Nanobody substitutions against an ArnR1-like protein

The target is an archaeal ArnR1-like winged helix-turn-helix domain-containing protein.

Target sequence: MLMSKMGEATDRILESLNEFENLTLKEVMKKVPLANKEVLDFMETSGLIEQKEGKARITELGVELLKVEH

Starting nanobody, numbered sequentially along the chain: QVQLVETGGGLVQAGGSLRLSCVASGGTFSIDLAGWFRQAPGKERDFVAGIGWNRDFTYYQDSVKGRFTISRDNAKNTVYLQMNSLKPEDTAVYYCKALIITADNPDVINGVWGRGTLVTVSS

Predicted complex (target, then binder):
């Protein structure tokens, strides 16, 4: 259904960053097509990820969010 | 198309409480990650609280932990911020932001901001 598929976008981004540490936006988008710069920036300002030198990584808070939603 | 409208701001004495509401409307959509931000006079907009797809996961700026509670009602497309034990330092314009996916363009996820609601906490 639309809600369940779409509501998982941030989960899938976190899962990718938890598994593959330090991905570029392009690498994230290949794994999660709904990802874009605005999504990553929102996740970063919320403290769920960090972006440095064009790469994103999951934070401890992001890992905790992922654990709850599993 | 999707608009967020915050309500519930106002003037309150220190130690008091306010409840903010953020109502999303404008078609058929879902809300992924959502959050509250605030901008105090002369400062940049700062994160306050967020809520994930799973309504049970919430996260907060350290200065508001234990005093503020974020929640959501997906049936009403509404995100709430319950603010207790308010301090003058909480004075700011509060903004809601949400990641939105619409039924008519489900391959794109967009961030949408509300217009803000002013909270003034007097000493």
């Amino acid at each position: 259904m639309l809600m369940s598929k779409m509501g998982e976008a941030t989960d899938r981004i976190l899962e990718s960053l938890n598994e593959f540490e330090n991905l570029t936006l392009k690498e994230v988008m290949k794994k999660v097509p709904l990802a874009n710069k605005e999504v990553l920036d929102f996740m970063e300002t919320s403290g769920l990820i960090e972006q440095k030198e064009g790469k994103a990584r999951i934070t401890e808070l992001g890992v905790e969010l992922l654990k709850v939603e599993h | 198309q999707v608009q967020l409208v915050e309500t519930g701001g106002g003037l309150v004495q220190a130690g008091g409480s306010l409840r903010l509401s953020c109502v999303a409307s404008g078609g058929t959509f879902s809300i992924d990650l959502a959050g509250w931000f605030r901008q105090a006079p002369g400062k940049e907009r700062d994160f306050v609280a967020g809520i994930g797809w799973n309504r049970d996961f919430t996260y907060y700026q350290d200065s508001v932990k234990g005093r503020f509670t974020i929640s959501r009602d997906n049936a009403k497309n509404t995100v709430y911020l319950q603010m207790n034990s308010l301090k003058p330092e909480d004075t700011a314009v509060y903004y809601c932001k949400a990641l939105i996916i619409t039924a008519d363009n489900p391959d794109v996820i967009n961030g949408v901001w509300g217009r803000g609601t002013l909270v003034t906490v007097s000493s």

All structures and binding outcomes here come from computed predictions, not measurements.

1. Does binding rise after Leu99Asp in the binder's CDR3? Prediction: No, it falls sharply. Leu99 rests against the target's Val39 and Phe42, whereas the Asp candidate cannot be placed reliably. A charged group is probably ill suited to this hydrophobic patch.

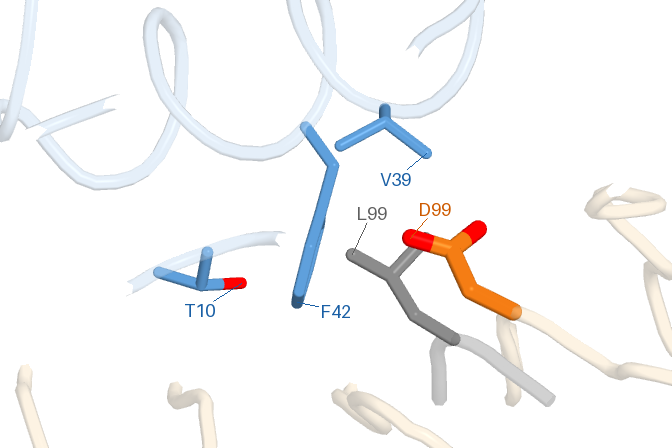
Leu99Asp near target Val39 and Phe42, with the old side chain gray, the new one orange and target residues blue. Throughout, dashed lines are the polar contacts of just the one model drawn; a bond that most other predictions lack is treated as absent in the text.

2. Are Thr58Ser in CDR2 and Leu99Phe expected to increase affinity? Prediction: Yes, an increase is expected. Neither Thr58 nor Ser58 makes steady contact. Phe99 keeps the target's Val39 and Phe42 and also reaches Glu38, while the binder's Asn54 and Arg55 gain contacts with target Asp11. The larger ring may cover the hydrophobic patch better, though neither substitution is tested alone. Both enter the baseline, the best design so far.

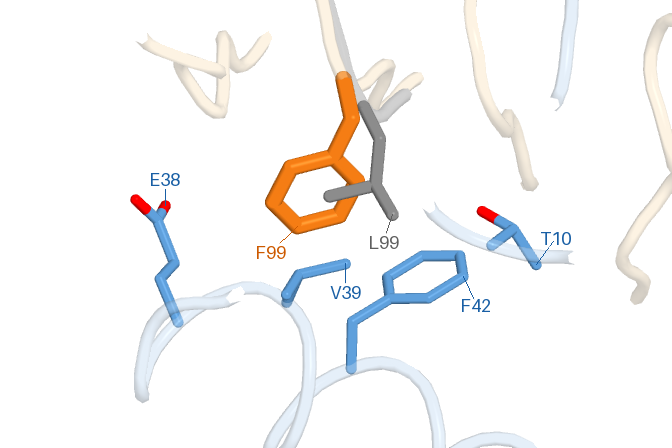
Leu99Phe with target Glu38, Val39 and Phe42.

3. In which direction does Gly111His in CDR3 push binding? Prediction: Steeply downward. Gly111 only grazes the target's Glu38, and with His the complex has no dependable arrangement. The site may lack room for a ring, or the loop may need glycine's flexibility.

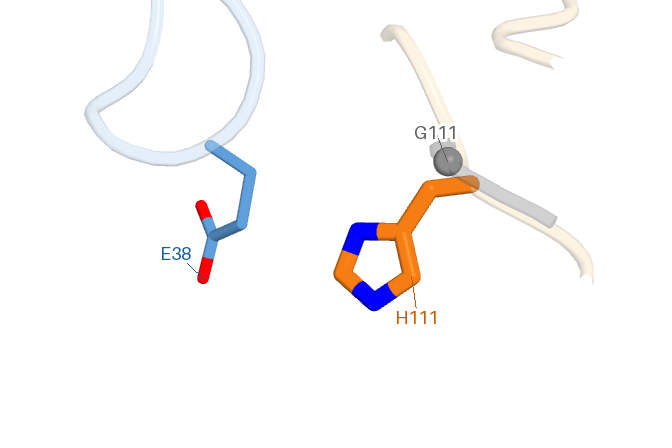
Gly111His beside target Glu38.

4. Does binding rise after Gly111Arg? Prediction: No, it drops a long way. Arg could in principle pair with the target's Glu38, but again no trustworthy pose emerges. As with His, bulk or lost flexibility seems to matter more than a possible polar partner.

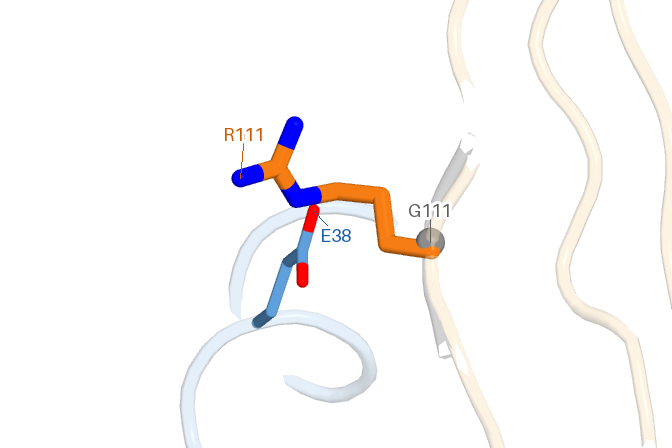
Gly111Arg laid onto the baseline pose, beside target Glu38.

5. Are Asp32Ala in CDR1 and Val108Thr in CDR3 expected to increase affinity? Prediction: No; a large decrease is expected. Asp32 hydrogen-bonds to the target backbone at Glu8, Ala9 and Thr10, and to the Thr10 side chain. Ala32 forms none of these bonds and touches target Met6 instead. Position 108 loses only a faint contact with target Leu34, so Asp32 is the likelier cause, though the pair leaves this unproven.

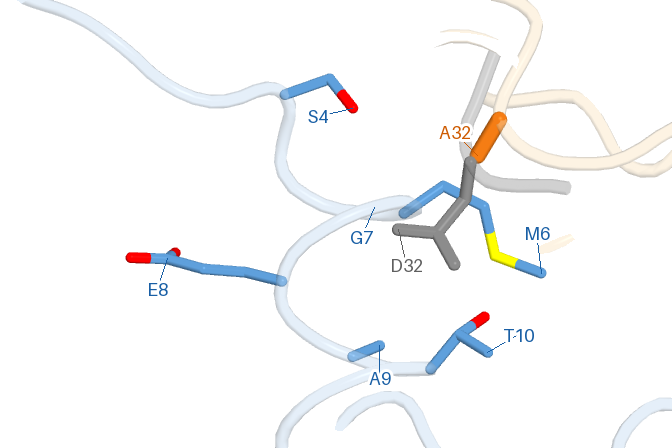
Asp32Ala with target Met6 through Thr10.

6. In which direction does Asp56Asn in CDR2 push binding? Prediction: Far downward. Asp56 merely brushes the target's Val68 and Glu69, and Asn56 has no stable contact. Yet the pose shifts, and the binder's Asp32 loses its bonds to the backbone of target Glu8 and Ala9. The contacts at position 56 do not explain so large an effect.

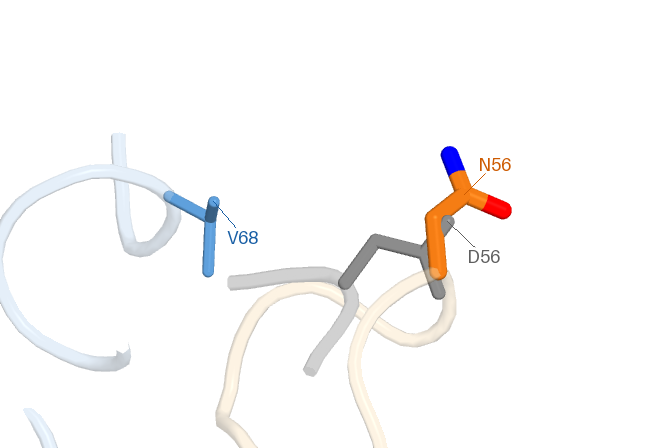
Asp56Asn near target Val68.

7. Does binding rise after Lys97Trp in CDR3? Prediction: No, it falls. Lys97 lies against the target's Phe42 and forms a salt bridge with Glu38. Trp97 keeps the Phe42 contact but cannot make the bridge. Lysine probably suits this spot because it offers both a hydrocarbon stem and a positive tip.

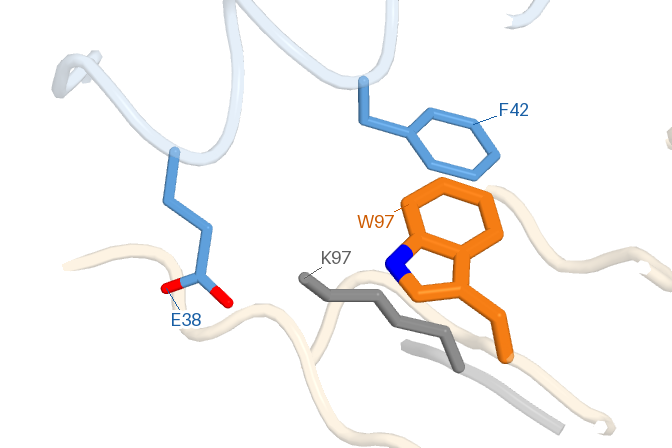
Lys97Trp with target Glu38 and Phe42.

8. Are Ser30Tyr and Asp32Gln, both in CDR1, expected to increase affinity? Prediction: No; a steep decrease is expected. Tyr30 meets the target's Met3, which Ser30 hardly reaches. Gln32 bonds to the target backbone at Met6 and Gly7, abandoning Glu8 through Thr10. The longer, neutral side chain may be a poor substitute for Asp, although its effect cannot be separated from that of Tyr30.

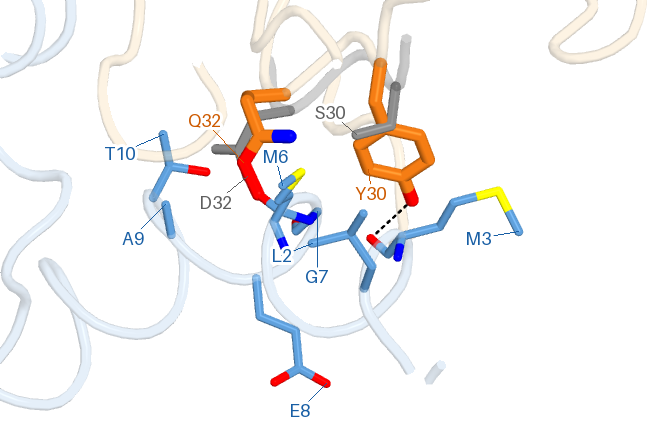
Ser30Tyr and Asp32Gln with target Met3 and Met6 through Thr10.

9. In which direction do Arg55Tyr and Phe57Asp, both in CDR2, push binding? Prediction: Sharply downward. Arg55 forms a salt bridge with the target's Asp11 and bonds to its backbone at Leu66 and Val68. In a shifted pose, Tyr55 lies against target Ser4, Lys5 and His70 instead. Phe57 covers target Leu65 and Val68, while Asp57 keeps Val68 and bonds to His70 but leaves Leu65. Losing the charge pair, the hydrophobic cover or both could be responsible.

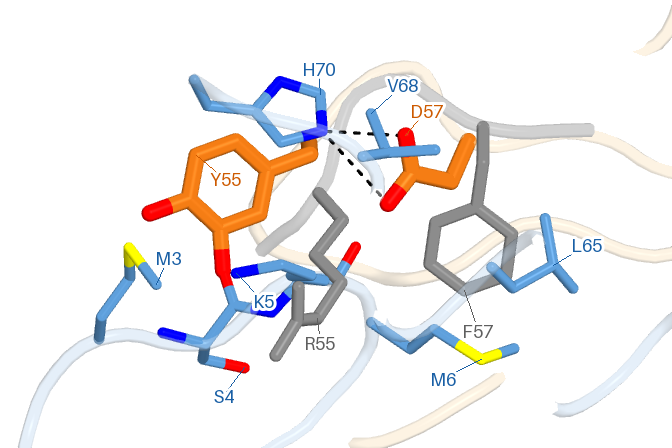
Arg55Tyr and Phe57Asp with target Ser4, Lys5, Leu65, Val68 and His70.

10. Does binding rise after Asp32Phe? Prediction: No, it falls heavily. The model finds no convincing placement for this candidate. A nonpolar ring cannot replace the hydrogen bonds from Asp32 to the target's Glu8 through Thr10, and it may crowd the site too.

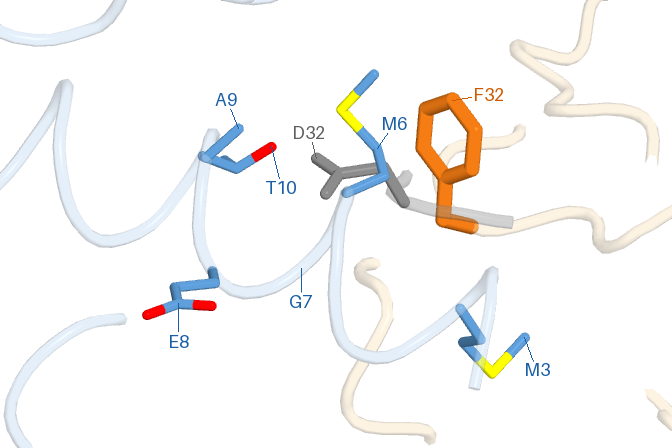
Asp32Phe with target Met6 through Thr10.

11. Are Ala34Leu in CDR1 and Asp56Gly expected to increase affinity? Prediction: No; a decrease is expected. Leu34, like Ala34, only skims the target's Phe42, and Gly56 loses the faint contacts of Asp56. Elsewhere, the binder's Asp32 gives up bonds to the backbone of target Glu8 and Thr10. Both replacements of Asp56 accompany such losses, hinting at an indirect role, but here Leu34 may also contribute.

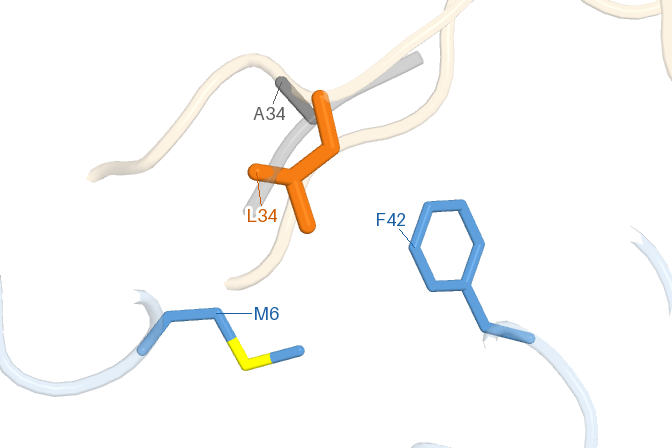
Ala34Leu near target Met6 and Phe42.

12. In which direction does Asp32His push binding? Prediction: Strongly downward. The complex no longer settles into a credible pose. His can form hydrogen bonds, so polarity alone appears insufficient beside the target's Glu8 through Thr10. Its ring is larger than Asp and lacks the negative charge.

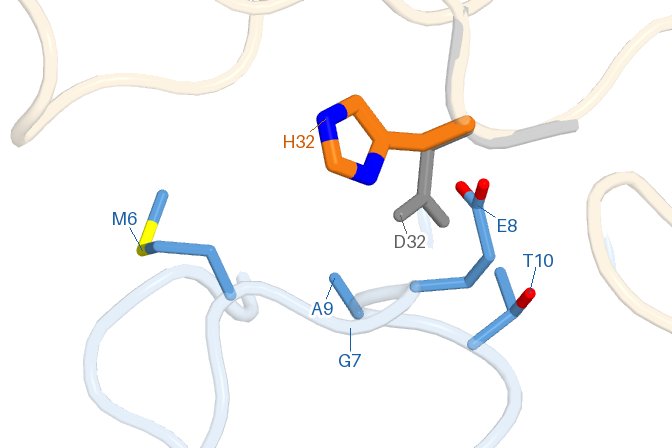
Asp32His with target Met6 through Thr10.

13. Does binding rise after Asp32Asn? Prediction: No, it falls, though less than in the other candidates altered here. Asn32 touches the target's Met6 and Gly7 but loses the hydrogen bonds to Glu8 through Thr10. Since Asn nearly matches Asp in shape, charge probably matters. Backbone NH groups near the start of a helix are good partners for a carboxylate, which could explain why every replacement fares worse.

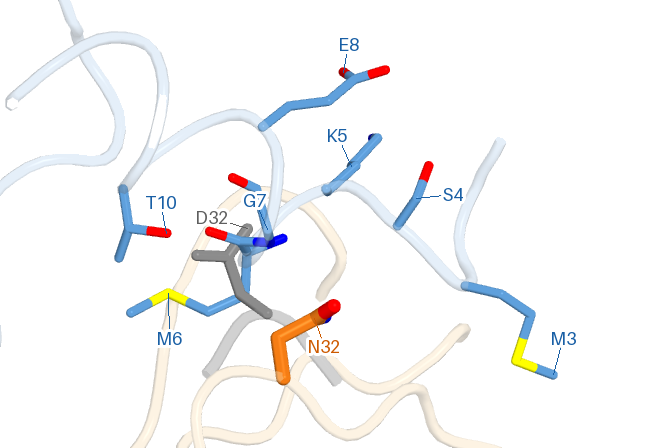
Asp32Asn with target Met6, Gly7, Glu8 and Thr10.

14. Is Gly52Tyr in CDR2 expected to increase affinity? Prediction: Yes, an increase is expected. Gly52 has no lasting contact. Tyr52 nestles against the target's Thr10, Asp11 and Leu65, and hydrogen-bonds to Asp11 and the Gly7 backbone. The ring seems to fill unused space while its hydroxyl finds polar partners, outweighing some lost packing by the binder's Asp32 and Arg55. Tyr52 joins the baseline.

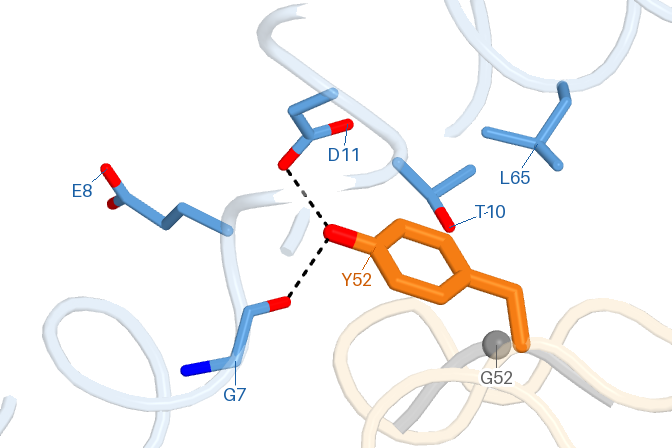
Gly52Tyr with target Gly7, Thr10, Asp11 and Leu65.

15. In which direction does Tyr59Lys in CDR2 push binding? Prediction: Steeply downward. Tyr59 hydrogen-bonds to the target's Ser46 and lies against Ser46, Leu48 and Leu61. Lys59 loses the bond and the Leu48 contact, and the binder's Asp32 lets go of target Ala9 and Thr10. A flexible, charged chain probably fits these leucines less well than a ring.

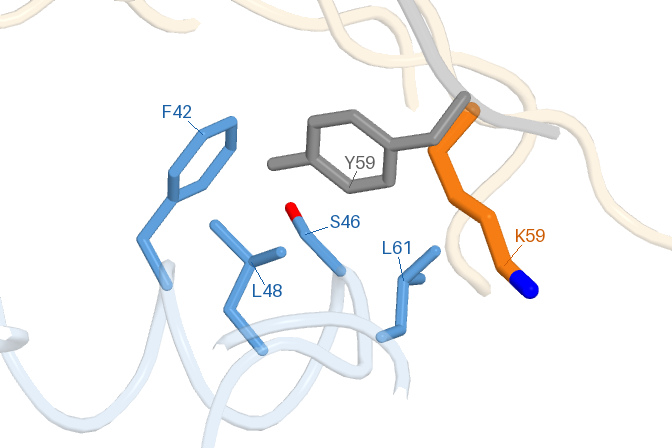
Tyr59Lys with target Ser46, Leu48 and Leu61.

16. Does binding rise after Ile109Val and Gly111Ser, both in CDR3? Prediction: No, it falls greatly. Ile109 touches the target's Leu34 and uses its backbone to bond with Asn36, whereas Val109 meets Met6 instead. Ser111 gains a hydrogen bond to target Glu38, but the binder's Asp32 loses its bonds to Ala9 and Thr10. The loop may be rearranging, and either substitution could be the cause.

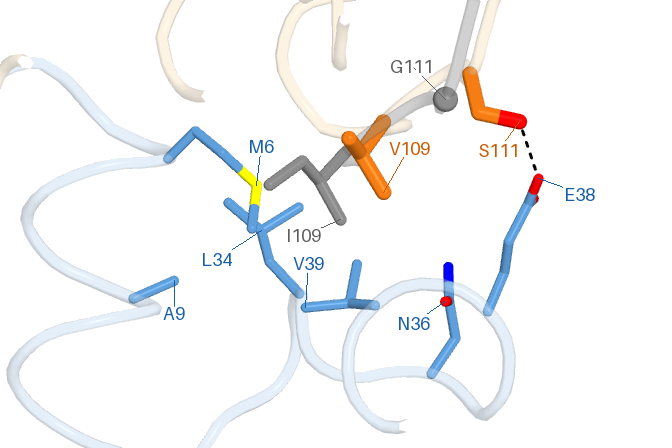
Ile109Val and Gly111Ser with target Met6, Leu34, Asn36 and Glu38.

The best design is candidate 14, which carries Gly52Tyr, Thr58Ser and Leu99Phe. It is predicted to bind far better than the starting nanobody, with moderate confidence in the modelled interface.

Final sequence: QVQLVETGGGLVQAGGSLRLSCVASGGTFSIDLAGWFRQAPGKERDFVAGIYWNRDFSYYQDSVKGRFTISRDNAKNTVYLQMNSLKPEDTAVYYCKAFIITADNPDVINGVWGRGTLVTVSS

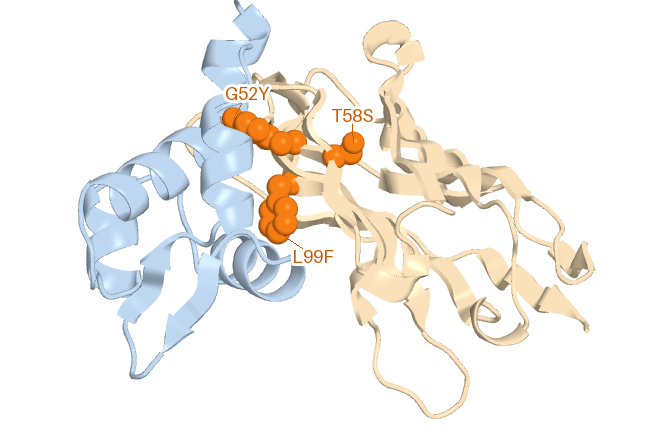
The final complex, with the target pale blue, the binder pale orange and side chains that differ from the start as orange spheres.

Against this target, the predictions favor aromatic side chains on the hydrophobic patches: binder Phe99 at target Val39 and Phe42, and binder Phe57 along target Leu61, Leu65 and Val68. Where a polar partner adjoins such a patch, they favor tyrosine, with binder Tyr52 reaching target Asp11 and binder Tyr59 reaching target Ser46. The support for Phe57, and for Phe99 over Leu, comes only from paired substitutions.

They also favor well-placed charges. The binder needs the short, negative Asp32 at the target's Glu8 through Thr10, and the positive Lys97 beside target Glu38. Keeping binder Arg55 opposite target Asp11 looks prudent, although it is never changed alone.

The predictions argue against replacing binder Asp32, even with Asn, putting Asp at 99 or Lys at 59, or adding bulk at Gly111. They also favor leaving the binder's Asp56 and Ile109 in place, though the reasons are less clear.